Engineer: An isoleucine on one of the target's helices has several side chains of our nanobody binder gathered around it. The target is an anti-sigma factor antagonist from Deinococcus.

Target: MNRPPVDLNIEQRGTDAARSIHLSGRLDAHQVPAFLGAAQPLAPHTTLDLAGVTFMDSSGLAALVKLVRSAREQAASVEIVNVQDAVRLAMEITGLYAVLPIRTA

Starting binder: QVQLVESGGGSVQAGGSLRLSCAASGSTLSNYLVGWFRQAPGKEREGVAALNAVDGKTYYANSVKGRFTVSLDNAKNTVYLQMNSLKPEDTALYYCAAIPVKNLLKVFLGEFDYWGQGTQVTVSA

A model of the two together, with the target as the first chain:
């Protein structure tokens, strides 16, 4: 009865029209299904707050891209805020920083 | 096939400088993204800097911005990491890694294709 450690906490706030999703921990391949399950179906306006995300691998990055693409297909908006340095670096290196809707302070 | 060999590590006092080299063989780096990573004992490996050899863009972790510079010498097929104003916190095993730039959008499926074996940097107070 050994469960993998849960390295991602997901908190949601707001309304049916404007939702914020606060992540903390690791967004990796193991955590992606929980992330997408919590984020979908998308609200018309969604803010992804990554202030607590200390690690993200290629699966986590792919999940963000898929969610943003889904929002565009539905004429919804997604903003990504509070990206920490290690995640920012990975996004910049892969070219995703420029194409993701990241809002800086 | 690309083989990467790091060199230039060593011991230095805080405030000092070192230049790491990542010499590549088997293929030119001109179509690659080359990244520098580091790992201190008991810590996860972290990205430090990267250079896209196709467009010349460079990328840095915030902890090293203004102190480290990555560059490419195409004639020598070698990427350098110039490390200035070194701090004890920079002590780590430093690796270079390379991936073809055409594969950057696929990096989410894996990791860099080629890795060096690492060179030790030790910064004493």
């Amino acid at each position: 009865m050994n469960r993998p450690p849960v390295d991602l906490n997901i908190e949601q706030r707001g309304t049916d029209a404007a939702r914020s999703i606060h992540l903390s921990g690791r967004l990796d391949a193991h955590q992606v299904p929980a992330f997408l399950g919590a984020a979908q179906p998308l609200a018309p306006h969604t803010t992804l707050d990554l202030a607590g995300v200390t690690f993200m691998d290629s699966s986590g990055l792919a999940a963000l891209v898929k969610l943003v693409r889904s929002a565009r297909e539905q004429a919804a908006s997604v903003e990504i805020v509070n990206v920490q340095d290690a995640v920012r670096l990975a996004m910049e290196i892969t070219g995703l920083y420029a194409v993701l809707p990241i809002r800086t302070a | 096939q690309v083989q990467l060999v790091e060199s230039g590590g060593g011991s230095v006092q805080a405030g000092g400088s070192l230049r790491l080299s990542c010499a590549a063989s088997g293929s030119t780096l001109s179509n690659y993204l080359v990244g520098w990573f580091r790992q201190a004992p008991g810590k996860e490996r972290e990205g430090v800097a990267a250079l896209n050899a196709v467009d010349g863009k460079t990328y840095y972790a915030n902890s090293v911005k203004g102190r480290f510079t990555v560059s490419l010498d195409n004639a020598k097929n070698t990427v350098y990491l110039q490390m200035n104003s070194l701090k004890p916190e920079d002590t780590a095993l430093y690796y270079c890694a390379a991936i073809p730039v055409k594969n950057l959008l696929k990096v989410f499926l894996g990791e860099f294709d080629y890795w060096g074996q690492g060179t030790q940097v030790t910064v004493s107070a």

Analyst: Every structure and change in binding here comes from computation, not measurement. Swaps are all in the binder, numbered sequentially rather than by an antibody scheme.

Engineer: In CDR2, Y59 rests against target E92 and that isoleucine, I93. Does Y59R weaken or strengthen the association?

Analyst: Weakens it, by prediction. No reliable pose emerges, though arginine may be a poor substitute for the flat ring.

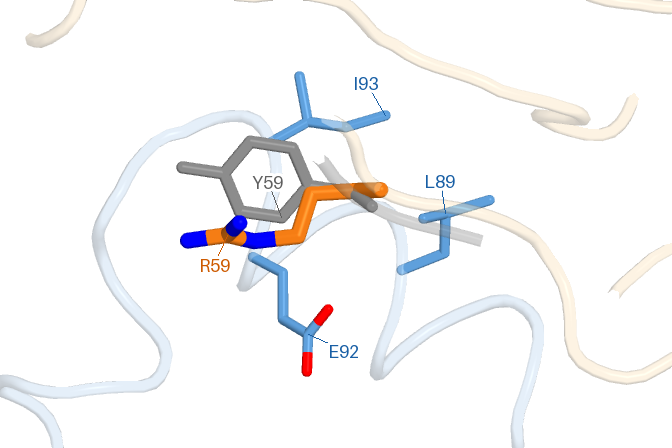
Y59R near target L89, E92 and I93, with the old side chain gray, the new one orange and target residues blue. The close-ups each come from a single predicted structure, whose polar contacts are dashed; the discussion ignores those that don't recur across predictions.

Engineer: L33, in CDR1, also touches target I93. Should I prioritize L33F?

Analyst: No, predicted binding falls sharply. The binder's placement is uncertain, but the ring may be too bulky here.

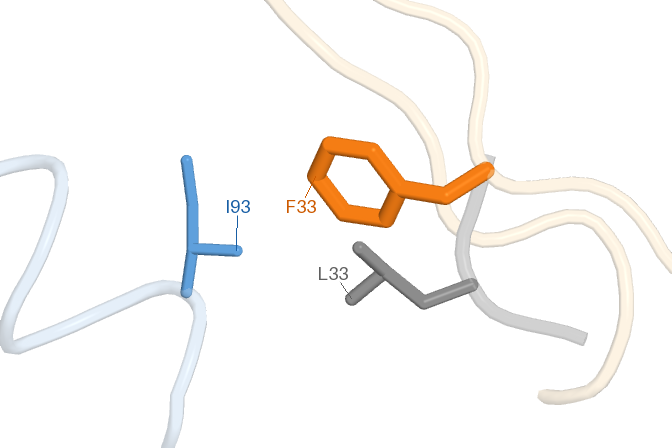
L33F beside target I93.

Engineer: In CDR3, V107 touches target T94, while F108 meets target S58 and A62 and makes backbone hydrogen bonds with S58 and S59. Up, down or flat for V107I with F108W?

Analyst: About flat, as modelled. I107 only grazes target S58 and T94, and W108 leans on S58, so the extra bulk apparently buys nothing.

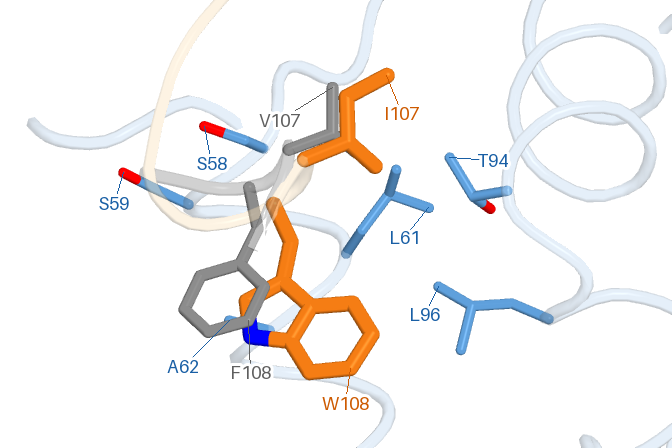
V107I and F108W near target S58, S59, A62 and T94.

Engineer: Would you expect Y59E, replacing the ring against target E92 and I93, to loosen the hold?

Analyst: Yes, I expect it to loosen greatly. There is no dependable pose; losing the ring and putting negative charge near target E92 could both hurt.

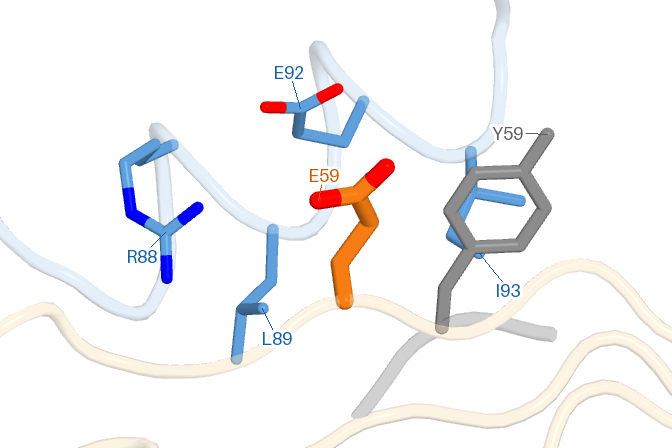
Y59E near target R88, L89, E92 and I93.

Engineer: L104, in CDR3, just brushes target I93 and T94. Does L104I bind more tightly than the starting design?

Analyst: Yes, it is predicted to, and becomes the best design so far. I104 settles against target I93, perhaps because branching nearer the backbone fits better. Binder L105, V107 and F108 also gain contacts with target T94, A90 and M56, respectively.

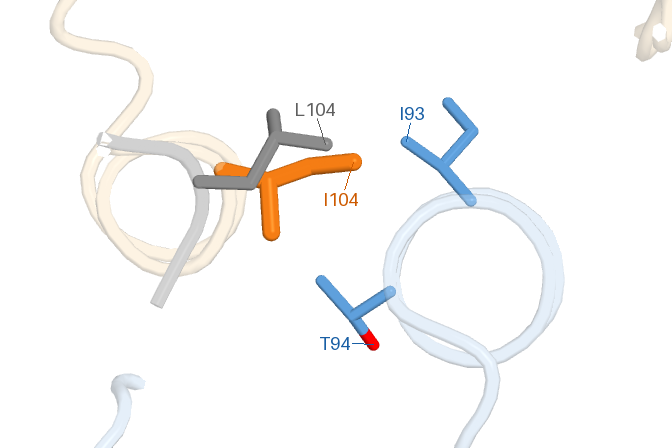
L104I near target I93 and T94, with the old binder laid onto the new pose.

Engineer: With L33K, replacing the leucine against target I93, does the binder become less sticky?

Analyst: Yes, far less sticky in the prediction. No pose is trustworthy, but a charge probably suits this greasy contact badly.

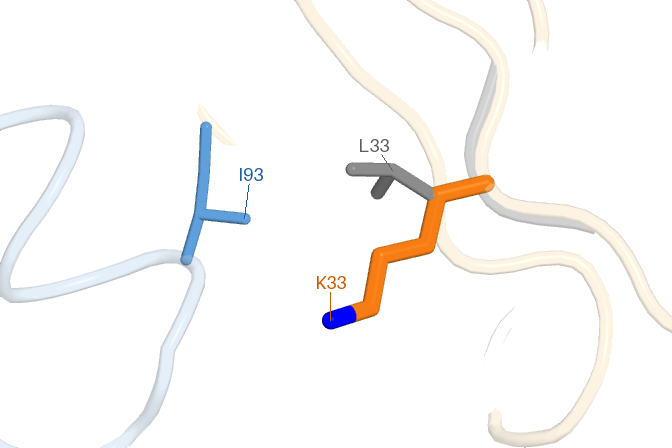
L33K beside target I93, with the variant laid onto the earlier design's pose.

Engineer: Y59W enlarges the ring lying on target E92 and I93. Does that weaken or strengthen the association?

Analyst: Weakens it greatly, as computed. The pose is unresolved, but being aromatic is apparently not enough.

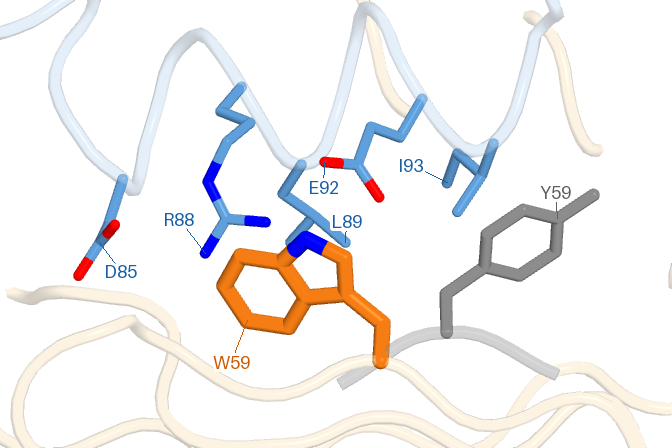
Y59W near target R88, L89, E92 and I93.

Engineer: In the best design so far, F108 now sits in a pocket of target M56, D57, L61, A90, M91 and T94. Should I prioritize F108V?

Analyst: No, predicted binding falls. Valine reaches only target M56 and D57, and binder V107 loses target A90. Valine seems too short to fill this largely hydrophobic pocket.

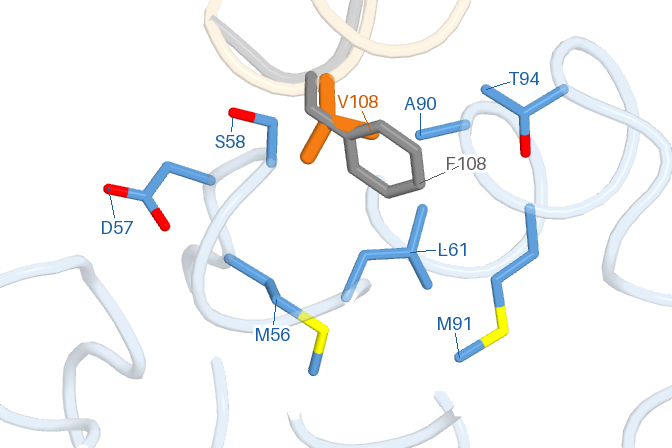
F108V among target M56, D57, L61, A90, M91 and T94.

Engineer: L105 touches target T94, and F108 occupies that pocket. Up, down or flat for L105F with F108I?

Analyst: Far down, by prediction. F105 hardly reaches target T94. I108 touches target D57, S58, L61 and T94 but misses M56, A90 and M91, and binder V107 loses target A90. Poorer packing is plausible, with either swap potentially responsible.

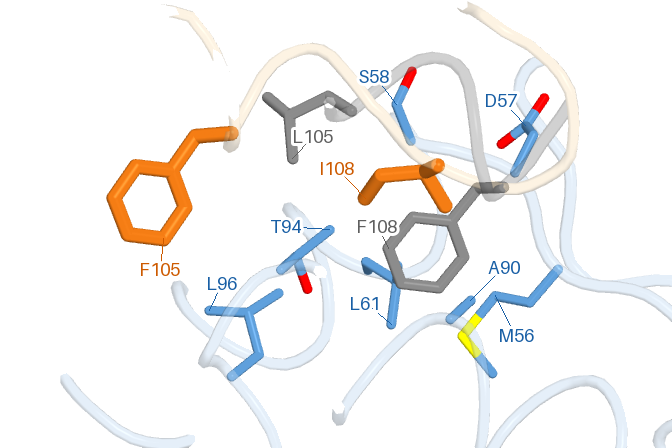
L105F and F108I near target D57, S58, L61 and T94.

Engineer: L33 lies against target I93, and CDR3's L109 against target D57. Would you expect L33I with L109G to loosen the hold?

Analyst: No, the modelled hold tightens, and both swaps join L104I in the best design so far. I33 keeps the contact with target I93, although binder I104 loses it. G109 forms a backbone-to-backbone hydrogen bond with target M56. Glycine may let the loop come closer, but this variant cannot separate the swaps.

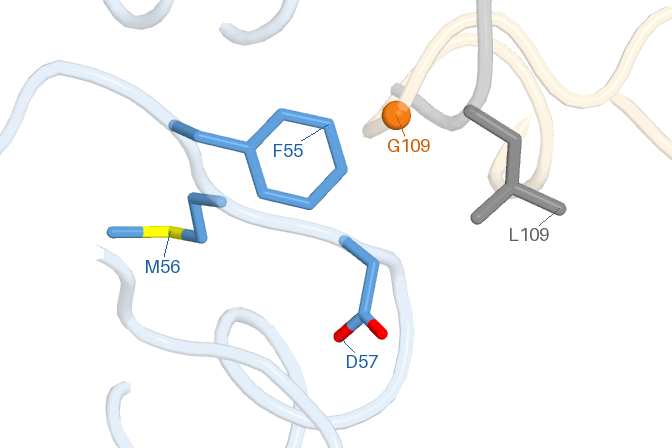
L109G near target F55, M56 and D57.

Engineer: G109L restores leucine where glycine bonds to target M56, keeping I33. Does it bind more tightly than the best design so far?

Analyst: No, predicted binding is much weaker. L109 merely skims target F55 and the hydrogen bond disappears, though binder I104 regains target I93. This isolates glycine's value alongside I33, probably from its small size or flexibility.

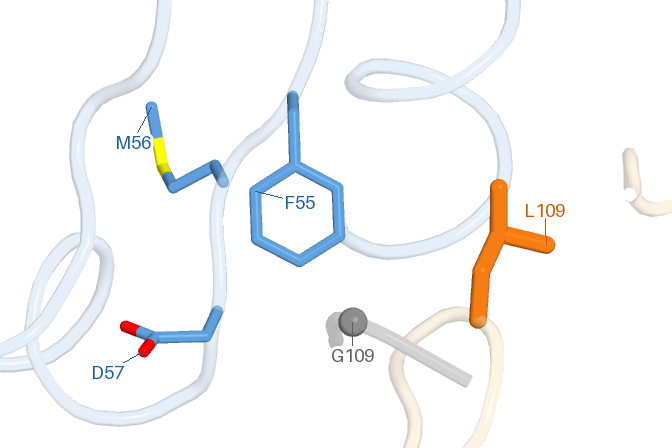
G109L near target F55, M56 and D57.

Engineer: F108M replaces the ring in the pocket running from target M56 to T94. Does the binder become less sticky?

Analyst: No, it is predicted to become stickier, making this the best design so far. M108 keeps all the ring's partners and adds target S58, suggesting that a long, flexible chain follows the pocket better. Binder I104 regains target I93, while G109 loses its hydrogen bond, which therefore seems dispensable.

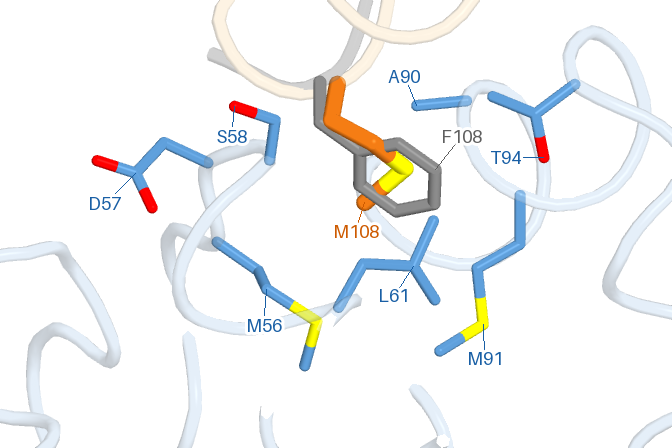
F108M among target M56, D57, S58, L61, A90, M91 and T94.

Engineer: Y59 contacts target E92 and I93, and L105 contacts target T94. Does Y59F with L105F weaken or strengthen the association?

Analyst: Weakens it greatly, as modelled. F59 shifts to target D85, R88 and L89, and F105 finds no lasting partner. Binder K57 and N62 gain contacts, but V107 loses target A90 and I93, and M108 loses target M56. Either swap might be displacing the hydrophobic contacts.

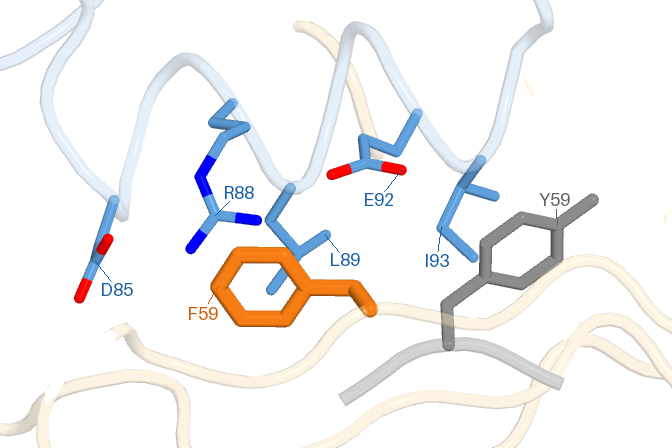
Y59F near target D85, R88, L89, E92 and I93.

Engineer: I104 touches target I93 and T94, and L105 shares T94. Should I prioritize I104Y with L105Y?

Analyst: No, computed binding drops steeply. Without a credible pose, I can only suspect that the large rings crowd the helix.

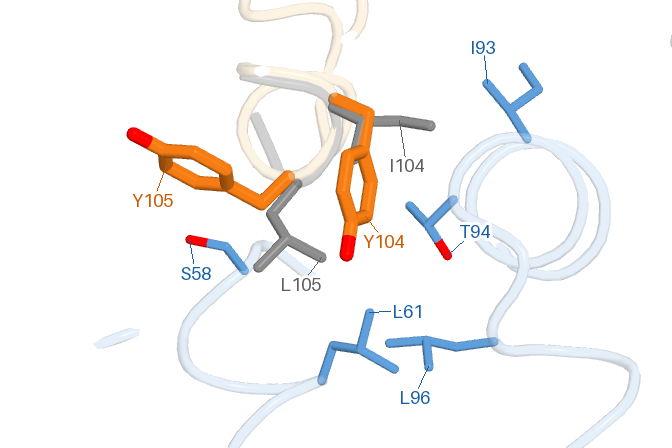
I104Y and L105Y near target I93 and T94, with the variant laid onto the earlier design's pose.

Engineer: M108 spans the pocket from target M56 to T94. Up, down or flat for M108Y?

Analyst: Far down, in the prediction. Tyrosine hydrogen-bonds to target T94 but gives up M56 and S58. Binder I33 and L105 lose target I93 and T94, respectively. The rigid, polar-tipped ring may disturb the surrounding packing.

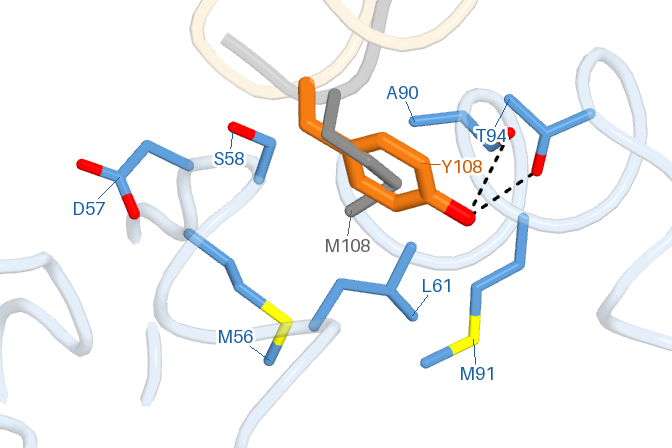
M108Y among target M56, S58, L61, A90, M91 and T94.

Engineer: L105 rests on target T94, at the pocket holding M108. Would you expect L105E with M108G to loosen the hold?

Analyst: Yes, the predicted hold loosens greatly. E105 only brushes target S58, and G108 scarcely touches the pocket. Binder N62 gains a hydrogen bond to target R88, but binder E111 nears the like-charged target D57. The emptied pocket and added charge could both contribute.

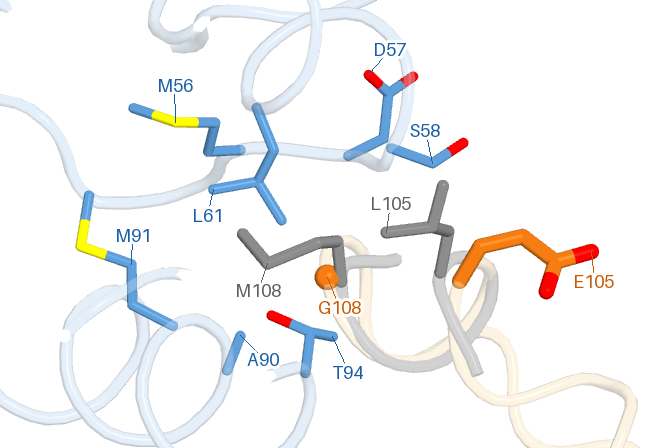
L105E and M108G near target M56, D57, S58, L61 and T94.

Engineer: Y59 lies on target E92 and I93, and I104 on target I93 and T94. Does Y59V with I104M bind more tightly than the best design so far?

Analyst: No, modelled binding is much weaker. V59 keeps both partners and adds target L89, while M104 keeps only T94. Binder N52 gains target I93, but binder L105, V107 and M108 lose target T94, I93 and S58, respectively. Either swap may unsettle CDR3.

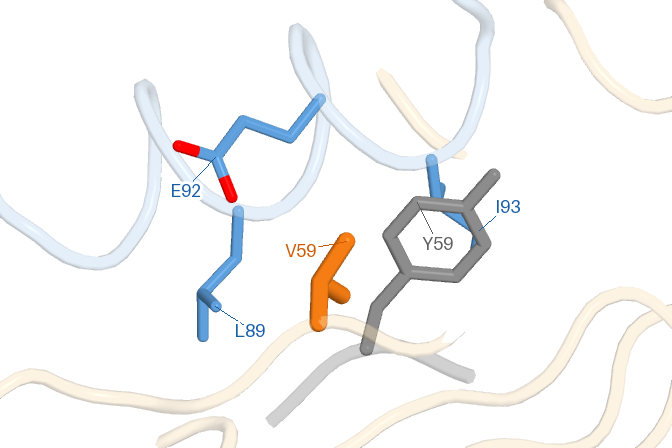
Y59V near target L89, E92 and I93.

Engineer: G109 now only grazes target F55, M56 and D57. With G109Y, does the binder become less sticky?

Analyst: Yes, far less, by prediction. Tyrosine lies against target D57 and S58, while binder M108 loses S58. As with leucine, a bulky side chain here probably hinders the loop from seating.

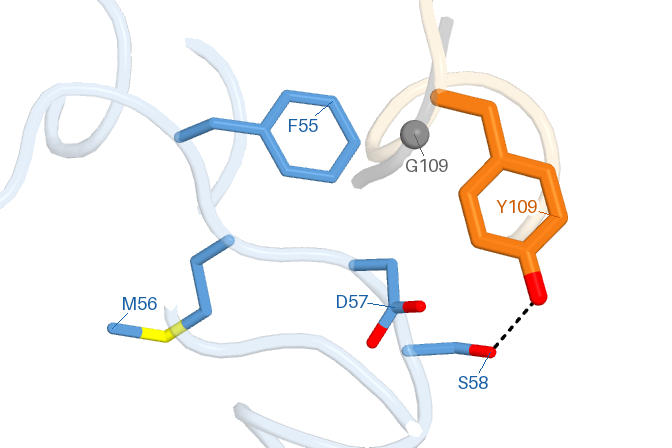
G109Y near target F55, M56, D57 and S58.

Engineer: M108W replaces the methionine in the pocket between target M56 and T94. Does it weaken or strengthen the association?

Analyst: Weakens it greatly, as computed. Tryptophan keeps every partner, adds target V87 and hydrogen-bonds to T94, and binder N62 bonds to target R88. Those gains do not explain the result. Binder I104 loses target I93 and L105 loses target T94, so the ring may push its neighbours away.

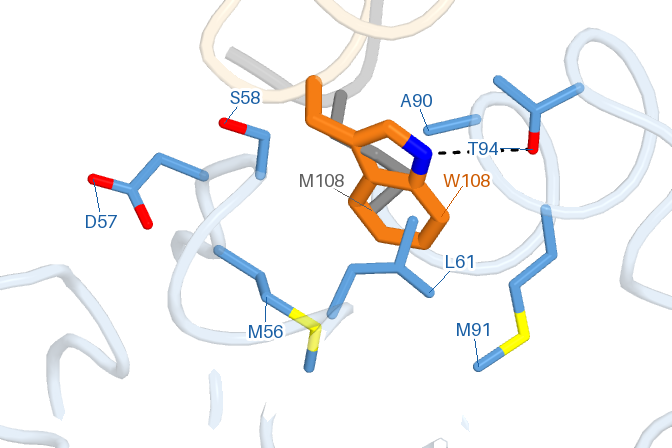
M108W among target M56, D57, L61, A90, M91 and T94.

Engineer: Which design is best overall?

Analyst: The one carrying L33I, L104I, F108M and L109G. It is predicted to bind far better than the start, with a confidently modelled interface.

Final binder: QVQLVESGGGSVQAGGSLRLSCAASGSTLSNYIVGWFRQAPGKEREGVAALNAVDGKTYYANSVKGRFTVSLDNAKNTVYLQMNSLKPEDTALYYCAAIPVKNILKVMGGEFDYWGQGTQVTVSA

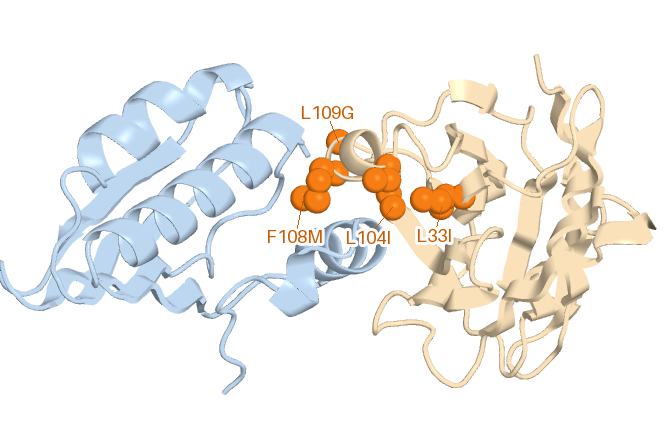
The final complex, with the target pale blue, the binder pale orange and side chains that differ from the start as orange spheres.

Engineer: What does this target want from a binder?

Analyst: The predictions favor closely fitting aliphatic side chains around target A90, I93 and T94, supplied by binder I33, I104, L105 and V107. They favor flexible methionine at binder 108 for the pocket, with glycine at 109 apparently leaving it room. Tyrosine remains the choice at binder 59, against target E92 and I93, while framework Y60 and N62 hydrogen-bond to target R88 and D85.

They argue against charge at binder 33 or 59, bulky rings at 33 or 109, and either short side chains or large rings in place of M108. Rings at 104 and 105 also look unpromising, though they appear only in paired swaps. A side chain that gains contacts can still lower predicted binding, so check what its neighbours lose.